# Side-chain edits in a minibinder against holo-[acyl-carrier-protein] synthase

The target was holo-[acyl-carrier-protein] synthase from Paenibacillaceae.

Target sequence: MIIGIGHDLVEIARIERILQGHTAEMFIRRILTEEEIALAPAGGKRLAEYAAGRFAVKEAVSKALGCGIGAAVRFIDIHVLPDRLGKPTCTLSARAWERLGLDPSATRIHVTITHERGFASAFAVAERR

Starting minibinder sequence: MSRREKVGRGLLEMSLDELRDLYEMMEGREVTERDIRAAREAVEEAKEWLRENNREVYEEVKGEEDLARVYLKRRLLEIVKEVDEEQ

Folding the sequences together gives this model.
Amino acid sequence: MIIGIGHDLVEIARIERILQGHTAEMFIRRILTEEEIALAPAGGKRLAEYAAGRFAVKEAVSKALGCGIGAAVRFIDIHVLPDRLGKPTCTLSARAWERLGLDPSATRIHVTITHERGFASAFAVAERR
Amino acid sequence: MSRREKVGRGLLEMSLDELRDLYEMMEGREVTERDIRAAREAVEEAKEWLRENNREVYEEVKGEEDLARVYLKRRLLEIVKEVDEEQ
Repeated sequence: MIIGIGHDLVEIARIERILQGHTAEMFIRRILTEEEIALAPAGGKRLAEYAAGRFAVKEAVSKALGCGIGAAVRFIDIHVLPDRLGKPTCTLSARAWERLGLDPSATRIHVTITHERGFASAFAVAERR
Repeated sequence: MSRREKVGRGLLEMSLDELRDLYEMMEGREVTERDIRAAREAVEEAKEWLRENNREVYEEVKGEEDLARVYLKRRLLEIVKEVDEEQ
């Protein structure tokens, strides 16, 4: 059963400008988990593309869950990591599952991320099995 | 230099549009007219307090024209504190 769907589109240049300034570290630590930071490109345009993709997919996931980013689900509560084929997978922190009142063993979140012509686009589907 | 001090210095150099854009990305939502009105009210309360309690500072800030900047800087610095506590 589909609980919800979400989409988001992020201009990579917005992220790139932030990453070139003094607020870059604050932004990265707000948006990315430690594990996602460990997998991130070292810098430059590749880092901006990576961060924009993660930003877009986390926004899309929050929309699919119906809550948006906020007190119930923060950016760092949404975990987006590649599987062995490099495909993005998504789950939530224990805190977020609890605050949403959802069973993590019965809930699946599917995501996709596309980079095209200066944008990161993401789509998310939340389903209950 | 602490993360809060480094961010604070960076915020001083940013335009209103840059501050709004950063805040909206950091919060995951757009700044609304209600947010700006609330900030205006809070700043006017602070100015009144200063007028009664620190006239010298009041005279320096009473004409501040960019209340949205003050609001956004304050909120972004609060977010730094939240990030430090979470990680």

All structures and binding outcomes described here were computed, and none was measured experimentally.

1. In the presence of E82Y and V83W, predicted binding to the target was diminished relative to the starting design, which served as the first baseline. Both edits placed large aromatic side chains in the binder's fifth helix. Neither design could be positioned reliably on the target, so contacts could not explain the difference, and the edits were discarded.

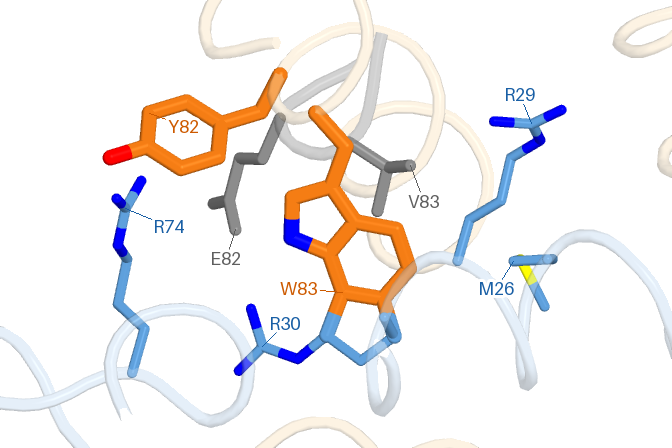
The E82Y and V83W edits near target Met26, Arg29, Arg30 and Arg74, with old side chains in gray, new ones in orange and target residues in blue. In every panel, a dashed line is a polar contact in that particular model; some don't hold up in repeat predictions, and the text doesn't count them.

2. Binding under M25Y and I79V was predicted to be impaired. The mutant exchanged a flexible methionine in the second helix for a rigid ring and shortened an aliphatic side chain in the fifth. Its placement was as uncertain as that of the baseline, and neither edit could be blamed individually. The starting design was retained.

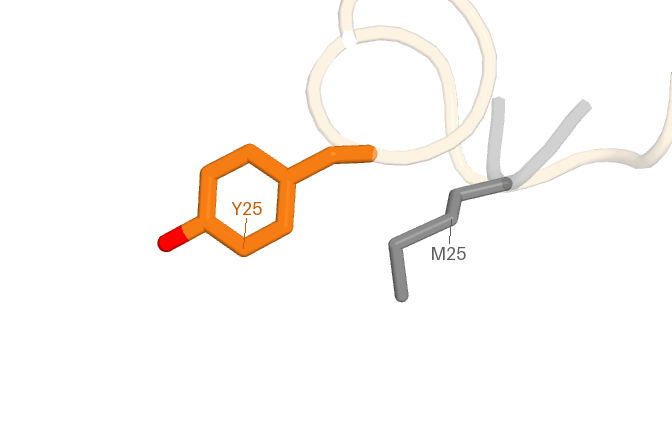
The M25Y edit, with the old binder overlaid on the new pose and no target residue near enough to draw.

3. Introduced into the baseline, A42H and V83L produced a large gain in predicted binding, along with a well-defined complex. Binder Leu83, in the fifth helix, lay against target Met26 and Arg29 and formed a backbone hydrogen bond with the latter. Binder His42, in the third helix, made no consistent contact with the target. The longer reach of leucine offered a plausible explanation, although an indirect contribution from the histidine could not be excluded. Both edits were carried forward.

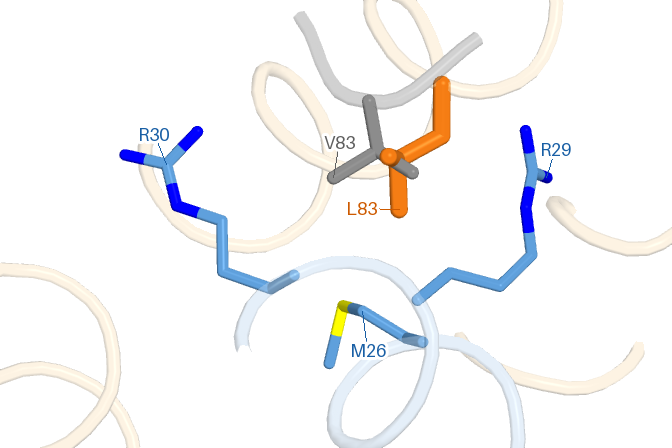
The V83L edit beside target Met26, Arg29 and Arg30.

4. Had the binder taken on L11Y, the predicted result would have been a large loss of binding. Leu11, in the binder's first helix, had only grazed target Thr23, yet with tyrosine there the complex was no longer modelled reliably. The larger, more polar ring may have fitted poorly at this margin or disturbed the binder's own packing. Leucine was kept.

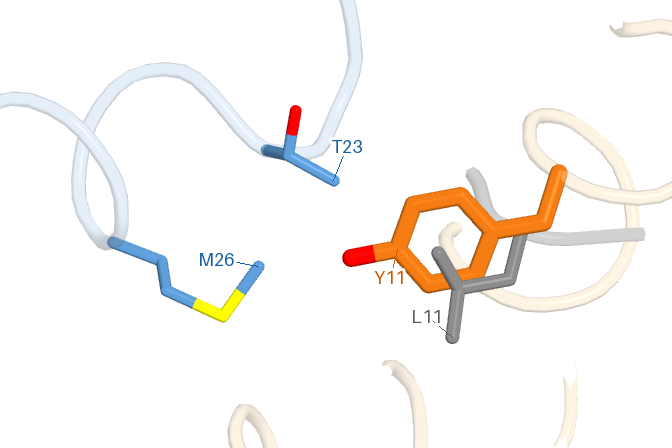
The L11Y edit with target Thr23 and Met26.

5. In the presence of V80A, modelled binding appeared greatly enhanced, and the mutant became the baseline. Val80, in the binder's fifth helix, had rested against target Met26, whereas alanine scarcely reached it. Binder Arg3 also ceased to pack against target Glu25, and the backbone hydrogen bond between binder Leu83 and target Arg29 disappeared. These losses did not account for the gain, but a smaller side chain may have let the helix settle more favorably against the target.

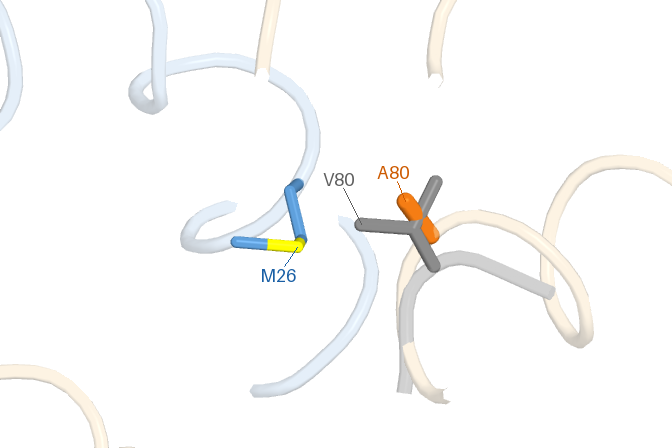
The V80A edit next to target Met26.

6. Binding under G28I was predicted to be severely impaired. Gly28 occupied a binder loop that brushed target Glu59, Ile69 and Phe75, and the isoleucine mutant had no dependable placement. Glycine permits close approaches and backbone angles that a β-branched residue cannot readily adopt, and either property may have mattered here. The edit was dropped.

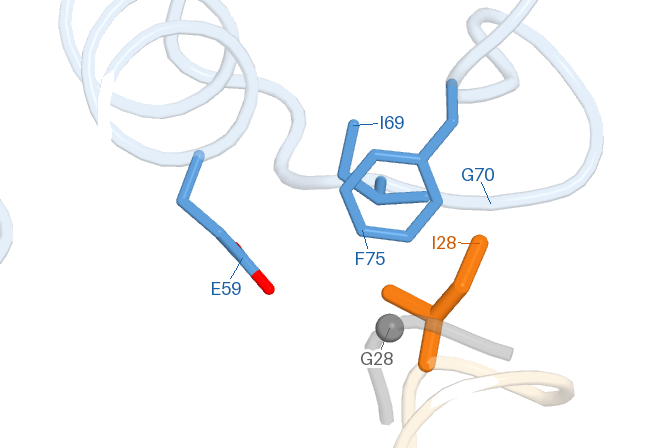
The G28I edit among target Glu59, Ile69, Gly70 and Phe75.

7. Introduced into the baseline, L72Y and L76F produced a loss in predicted binding. Within the binder's fifth helix, position 72 had no persistent target contact with either side chain, while Phe76 packed against target Met26, which leucine had only skimmed. However, binder Glu82 lost its salt bridge to target Arg30, and binder Arg75 came close to that same positive residue. The poorer electrostatics may have outweighed the added packing, and neither edit was retained.

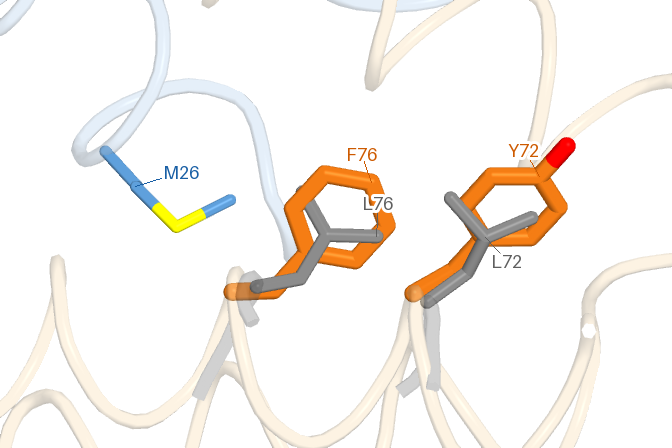
The L72Y and L76F edits, shown with target Met26.

8. Had the binder taken on G10Y and E27D, the expected result would have been a large loss of binding. In the first helix, Tyr10 leaned on target His22 and Thr23, where glycine had made only light contact with His22. In the second, the salt bridge from binder Glu27 to target Arg30 gave way to a marginal contact between Asp27 and target Ile69. Binder Arg3 gained packing with target Met26 and binder Glu86 paired with target Arg74, but binder Ile79 lost its packing with target Met26. Aspartate may have been too short to sustain the original bridge, although its effect was not isolated. The baseline stood.

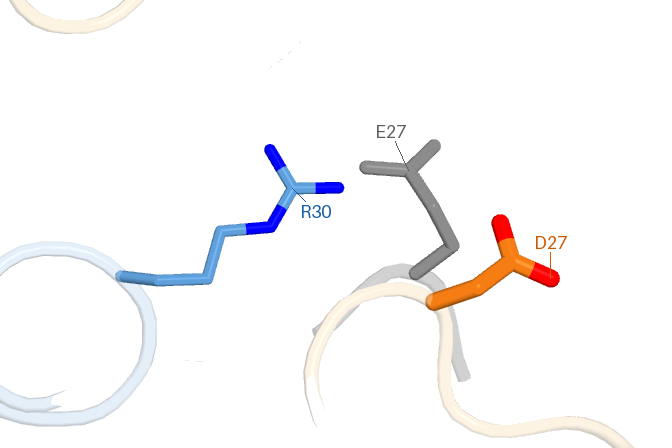
The E27D edit near target Arg30.

9. In the presence of A80L, computed binding appeared diminished. Leucine restored packing between this position and target Met26. The contact of binder Arg3 with target Glu25 returned, as did the backbone hydrogen bond between binder Leu83 and target Arg29, and binder Asp84 formed a salt bridge with that arginine. Binder Ile79, however, no longer packed against target Met26. Since both valine and leucine fared worse than alanine, bulk at position 80 probably hindered the seating of the helix. Alanine was kept.

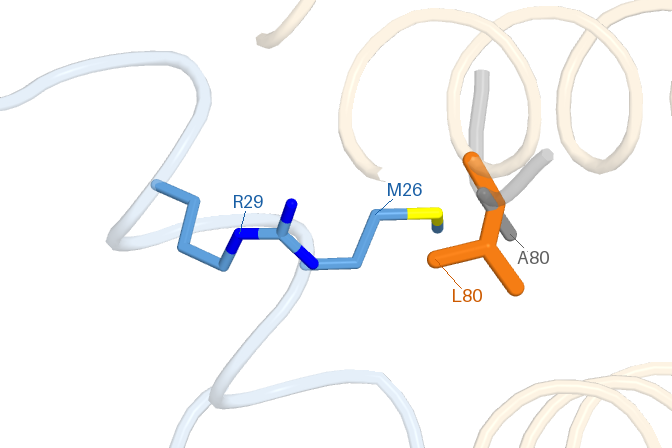
The A80L edit beside target Met26 and Arg29.

10. Binding under K6R and R34E was predicted to be improved. In the binder's first helix, Arg6 preserved the packing that lysine had made against target His22 and added a salt bridge to target Glu25, an interaction well suited to its long side chain and guanidinium group. Position 34, in the third helix, had no stable target contact before or after. The new bridge was thus the likelier cause, though the edits were not tested separately. Both entered the baseline.

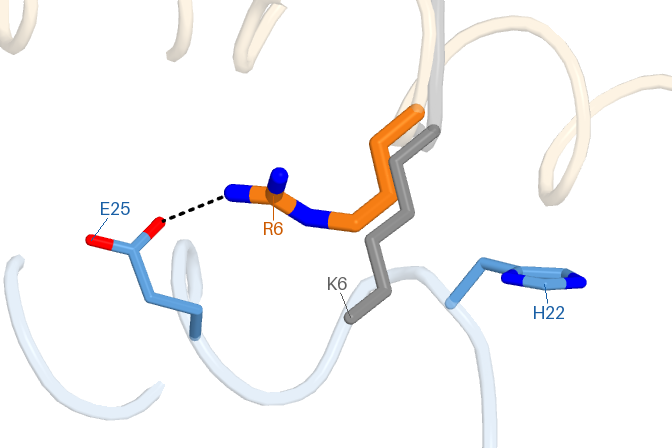
The K6R edit with target His22 and Glu25.

11. Introduced into the baseline, G10E and M14N produced a large loss in predicted binding. Binder Gly10, in the first helix, and Met14, in the following loop, had lightly touched target His22 and Thr23, respectively. The mutant could not be placed with confidence and was discarded. Together with the earlier tyrosine edit, this suggested limited room at position 10, but each replacement of that glycine had come with a second edit.

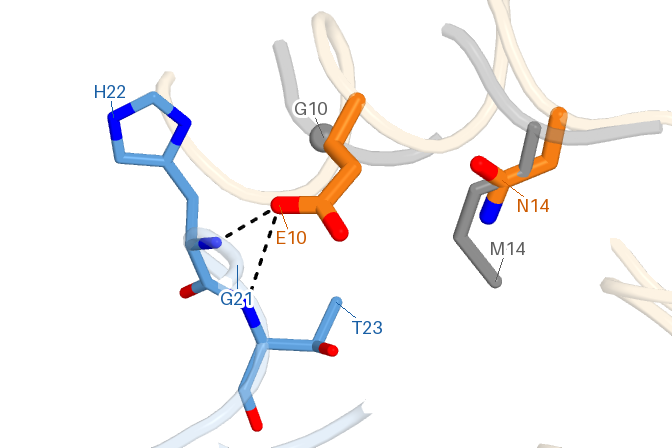
The G10E and M14N edits near target Gly21, His22 and Thr23.

12. Had the binder taken on A46D, the predicted result would have been essentially no change in binding. Neither alanine nor aspartate at this third-helix position engaged the target consistently, which probably explained why the added charge was tolerated. The baseline was left as it was.

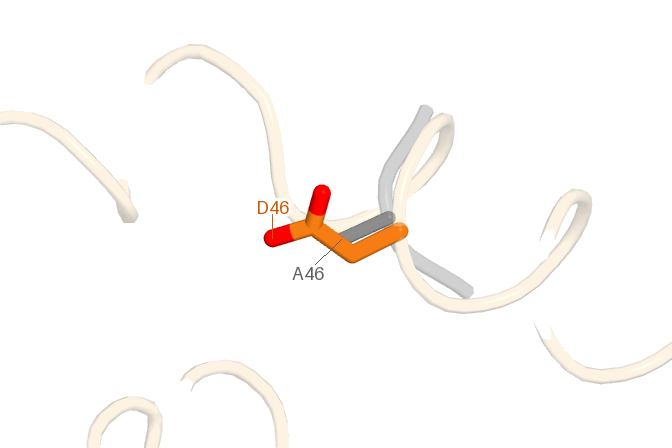
The A46D edit, with no target residue close enough to be shown.

13. In the presence of L22E, modelled binding appeared diminished. Leu22, in the binder's second helix, had packed against target Ile18 and Thr23. Glutamate maintained the Ile18 contact and formed a hydrogen bond to Thr23, but the salt bridge between binder Arg6 and target Glu25 was lost. The hydrogen bond presumably failed to offset that loss and the cost of holding a charge beside a hydrophobic residue. The edit was not adopted.

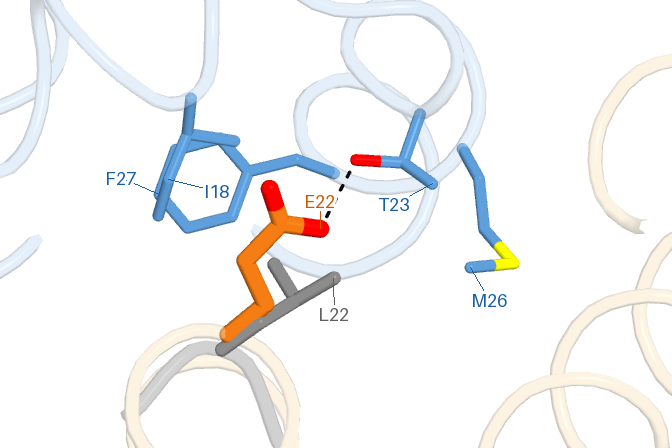
The L22E edit among target Ile18, Thr23, Met26 and Phe27.

14. Binding under R6T and M26Y was predicted to be greatly impaired, and no reliable complex emerged. In the baseline, binder Arg6 had engaged target His22 and Glu25. The binder's Met26, in the second helix, had nestled against target Met26, Phe27 and Arg30, with a backbone hydrogen bond to Arg30. Threonine could not supply a salt bridge, and tyrosine may have been too rigid for the space that methionine filled. Either edit could have been responsible, and both were dropped.

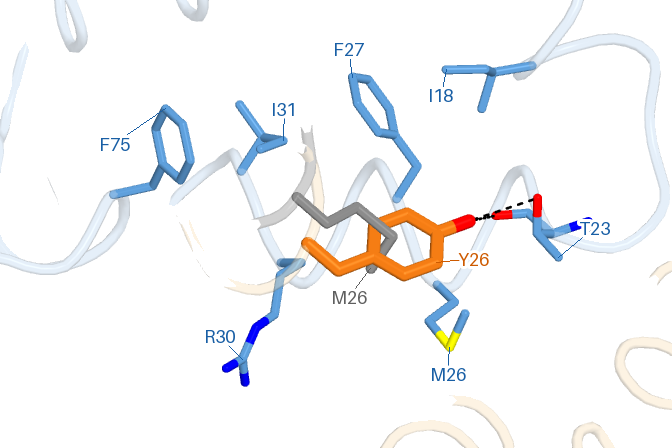
The M26Y edit with target Ile18, Thr23, Met26, Phe27, Arg30, Ile31 and Phe75.

15. Introduced into the baseline, R3Y and M25E produced a large loss in computed binding and left the binder's placement uncertain. Binder Arg3, in the first helix, had formed a salt bridge with target Glu25 while lying near the like charge of target Arg29. Binder Met25 had occupied a largely hydrophobic patch formed by target Arg14, Ile15, Ile18, Phe27 and Phe55. A carboxylate there was probably costly, although removing the arginine may also have contributed. Neither edit was kept.

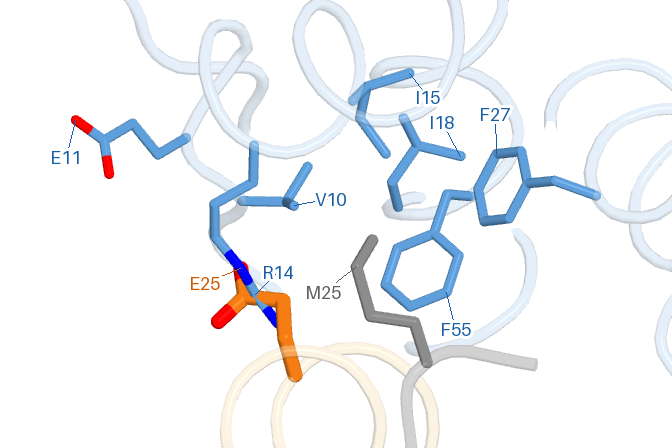
The M25E edit, with the mutant overlaid on the earlier design's pose, near target Arg14, Ile15, Ile18, Phe27 and Phe55.

16. Had the binder taken on L22K, the expected result would have been a severe loss of binding. Whereas leucine had sat against target Ile18 and Thr23, the lysine mutant yielded no trustworthy arrangement. Charges of both signs had now fared poorly at this position, which pointed to a need for nonpolar character. The baseline was unchanged.

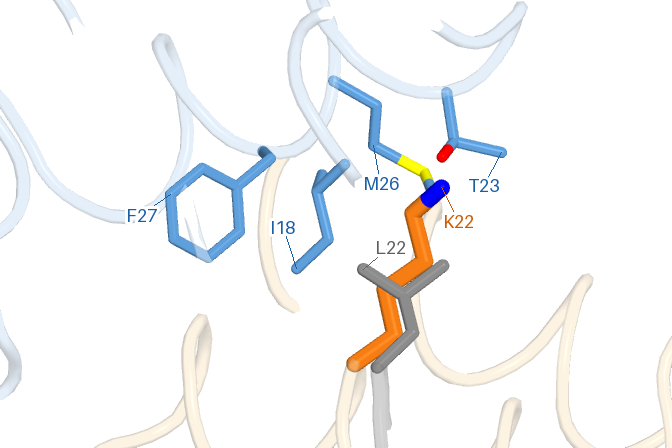
The L22K edit, with the mutant superposed on the earlier design's pose, beside target Ile18, Thr23, Met26 and Phe27.

17. In the presence of L22V, predicted binding was diminished. Valine still packed against target Ile18 and Thr23, while binder Glu13 gained a hydrogen bond to target His22 and binder Leu76 gained packing with target Met26. The contacts therefore did not explain the decline. The shorter, β-branched valine may have filled the site less well or been less favorable in the helix, and leucine was retained.

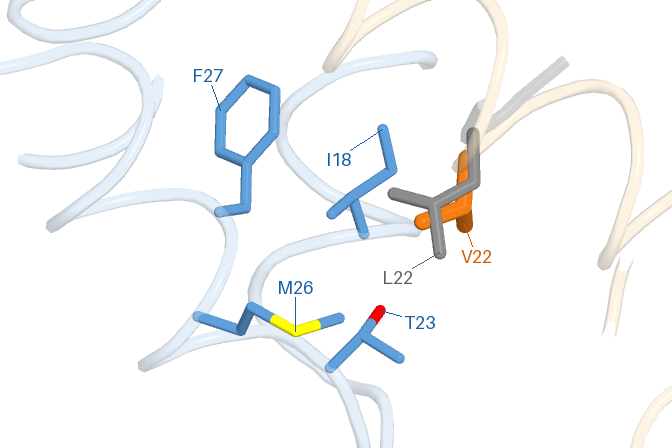
The L22V edit with target Ile18, Thr23, Met26 and Phe27.

The best design overall was mutant 10, which carried K6R, R34E, A42H, V80A and V83L. It had a confidently modelled interface and was predicted to bind far better than the starting design.

Final sequence: MSRRERVGRGLLEMSLDELRDLYEMMEGREVTEEDIRAAREHVEEAKEWLRENNREVYEEVKGEEDLARVYLKRRLLEIAKELDEEQ

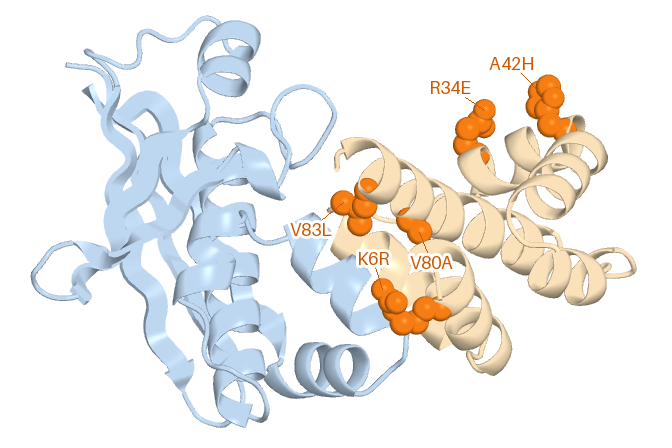
The whole final complex, with the target in pale blue, the binder in pale orange and side chains that differ from the start as orange spheres.

Taken together, the predictions favored a nonpolar center flanked by complementary charges. On the binder's second helix, they favored leucine at position 22 against target Ile18 and Thr23, and flexible methionines at positions 25 and 26 on the surface around target Phe27. Aliphatic side chains at binder Val7, Ile79 and Leu83 gathered around target Met26, with a small alanine preferred at position 80. Around this center, binder Arg3 and Arg6 paired with target Glu25, binder Asp21 with target Arg14, and binder Glu27 and Glu82 with target Arg30. Of these assignments, only those at positions 22 and 80 were tested by single edits; the rest relied on modelled contacts or paired edits.

The predictions disfavored a charge or valine at binder position 22, added bulk at 80, tyrosine at 11 and isoleucine in place of the loop glycine at 28. Less directly, they argued against replacing binder Gly10, Met25 or Met26, or giving up the salt bridges to target Glu25 and Arg30. Preserving this arrangement appeared to matter more to predicted binding than adding further contacts.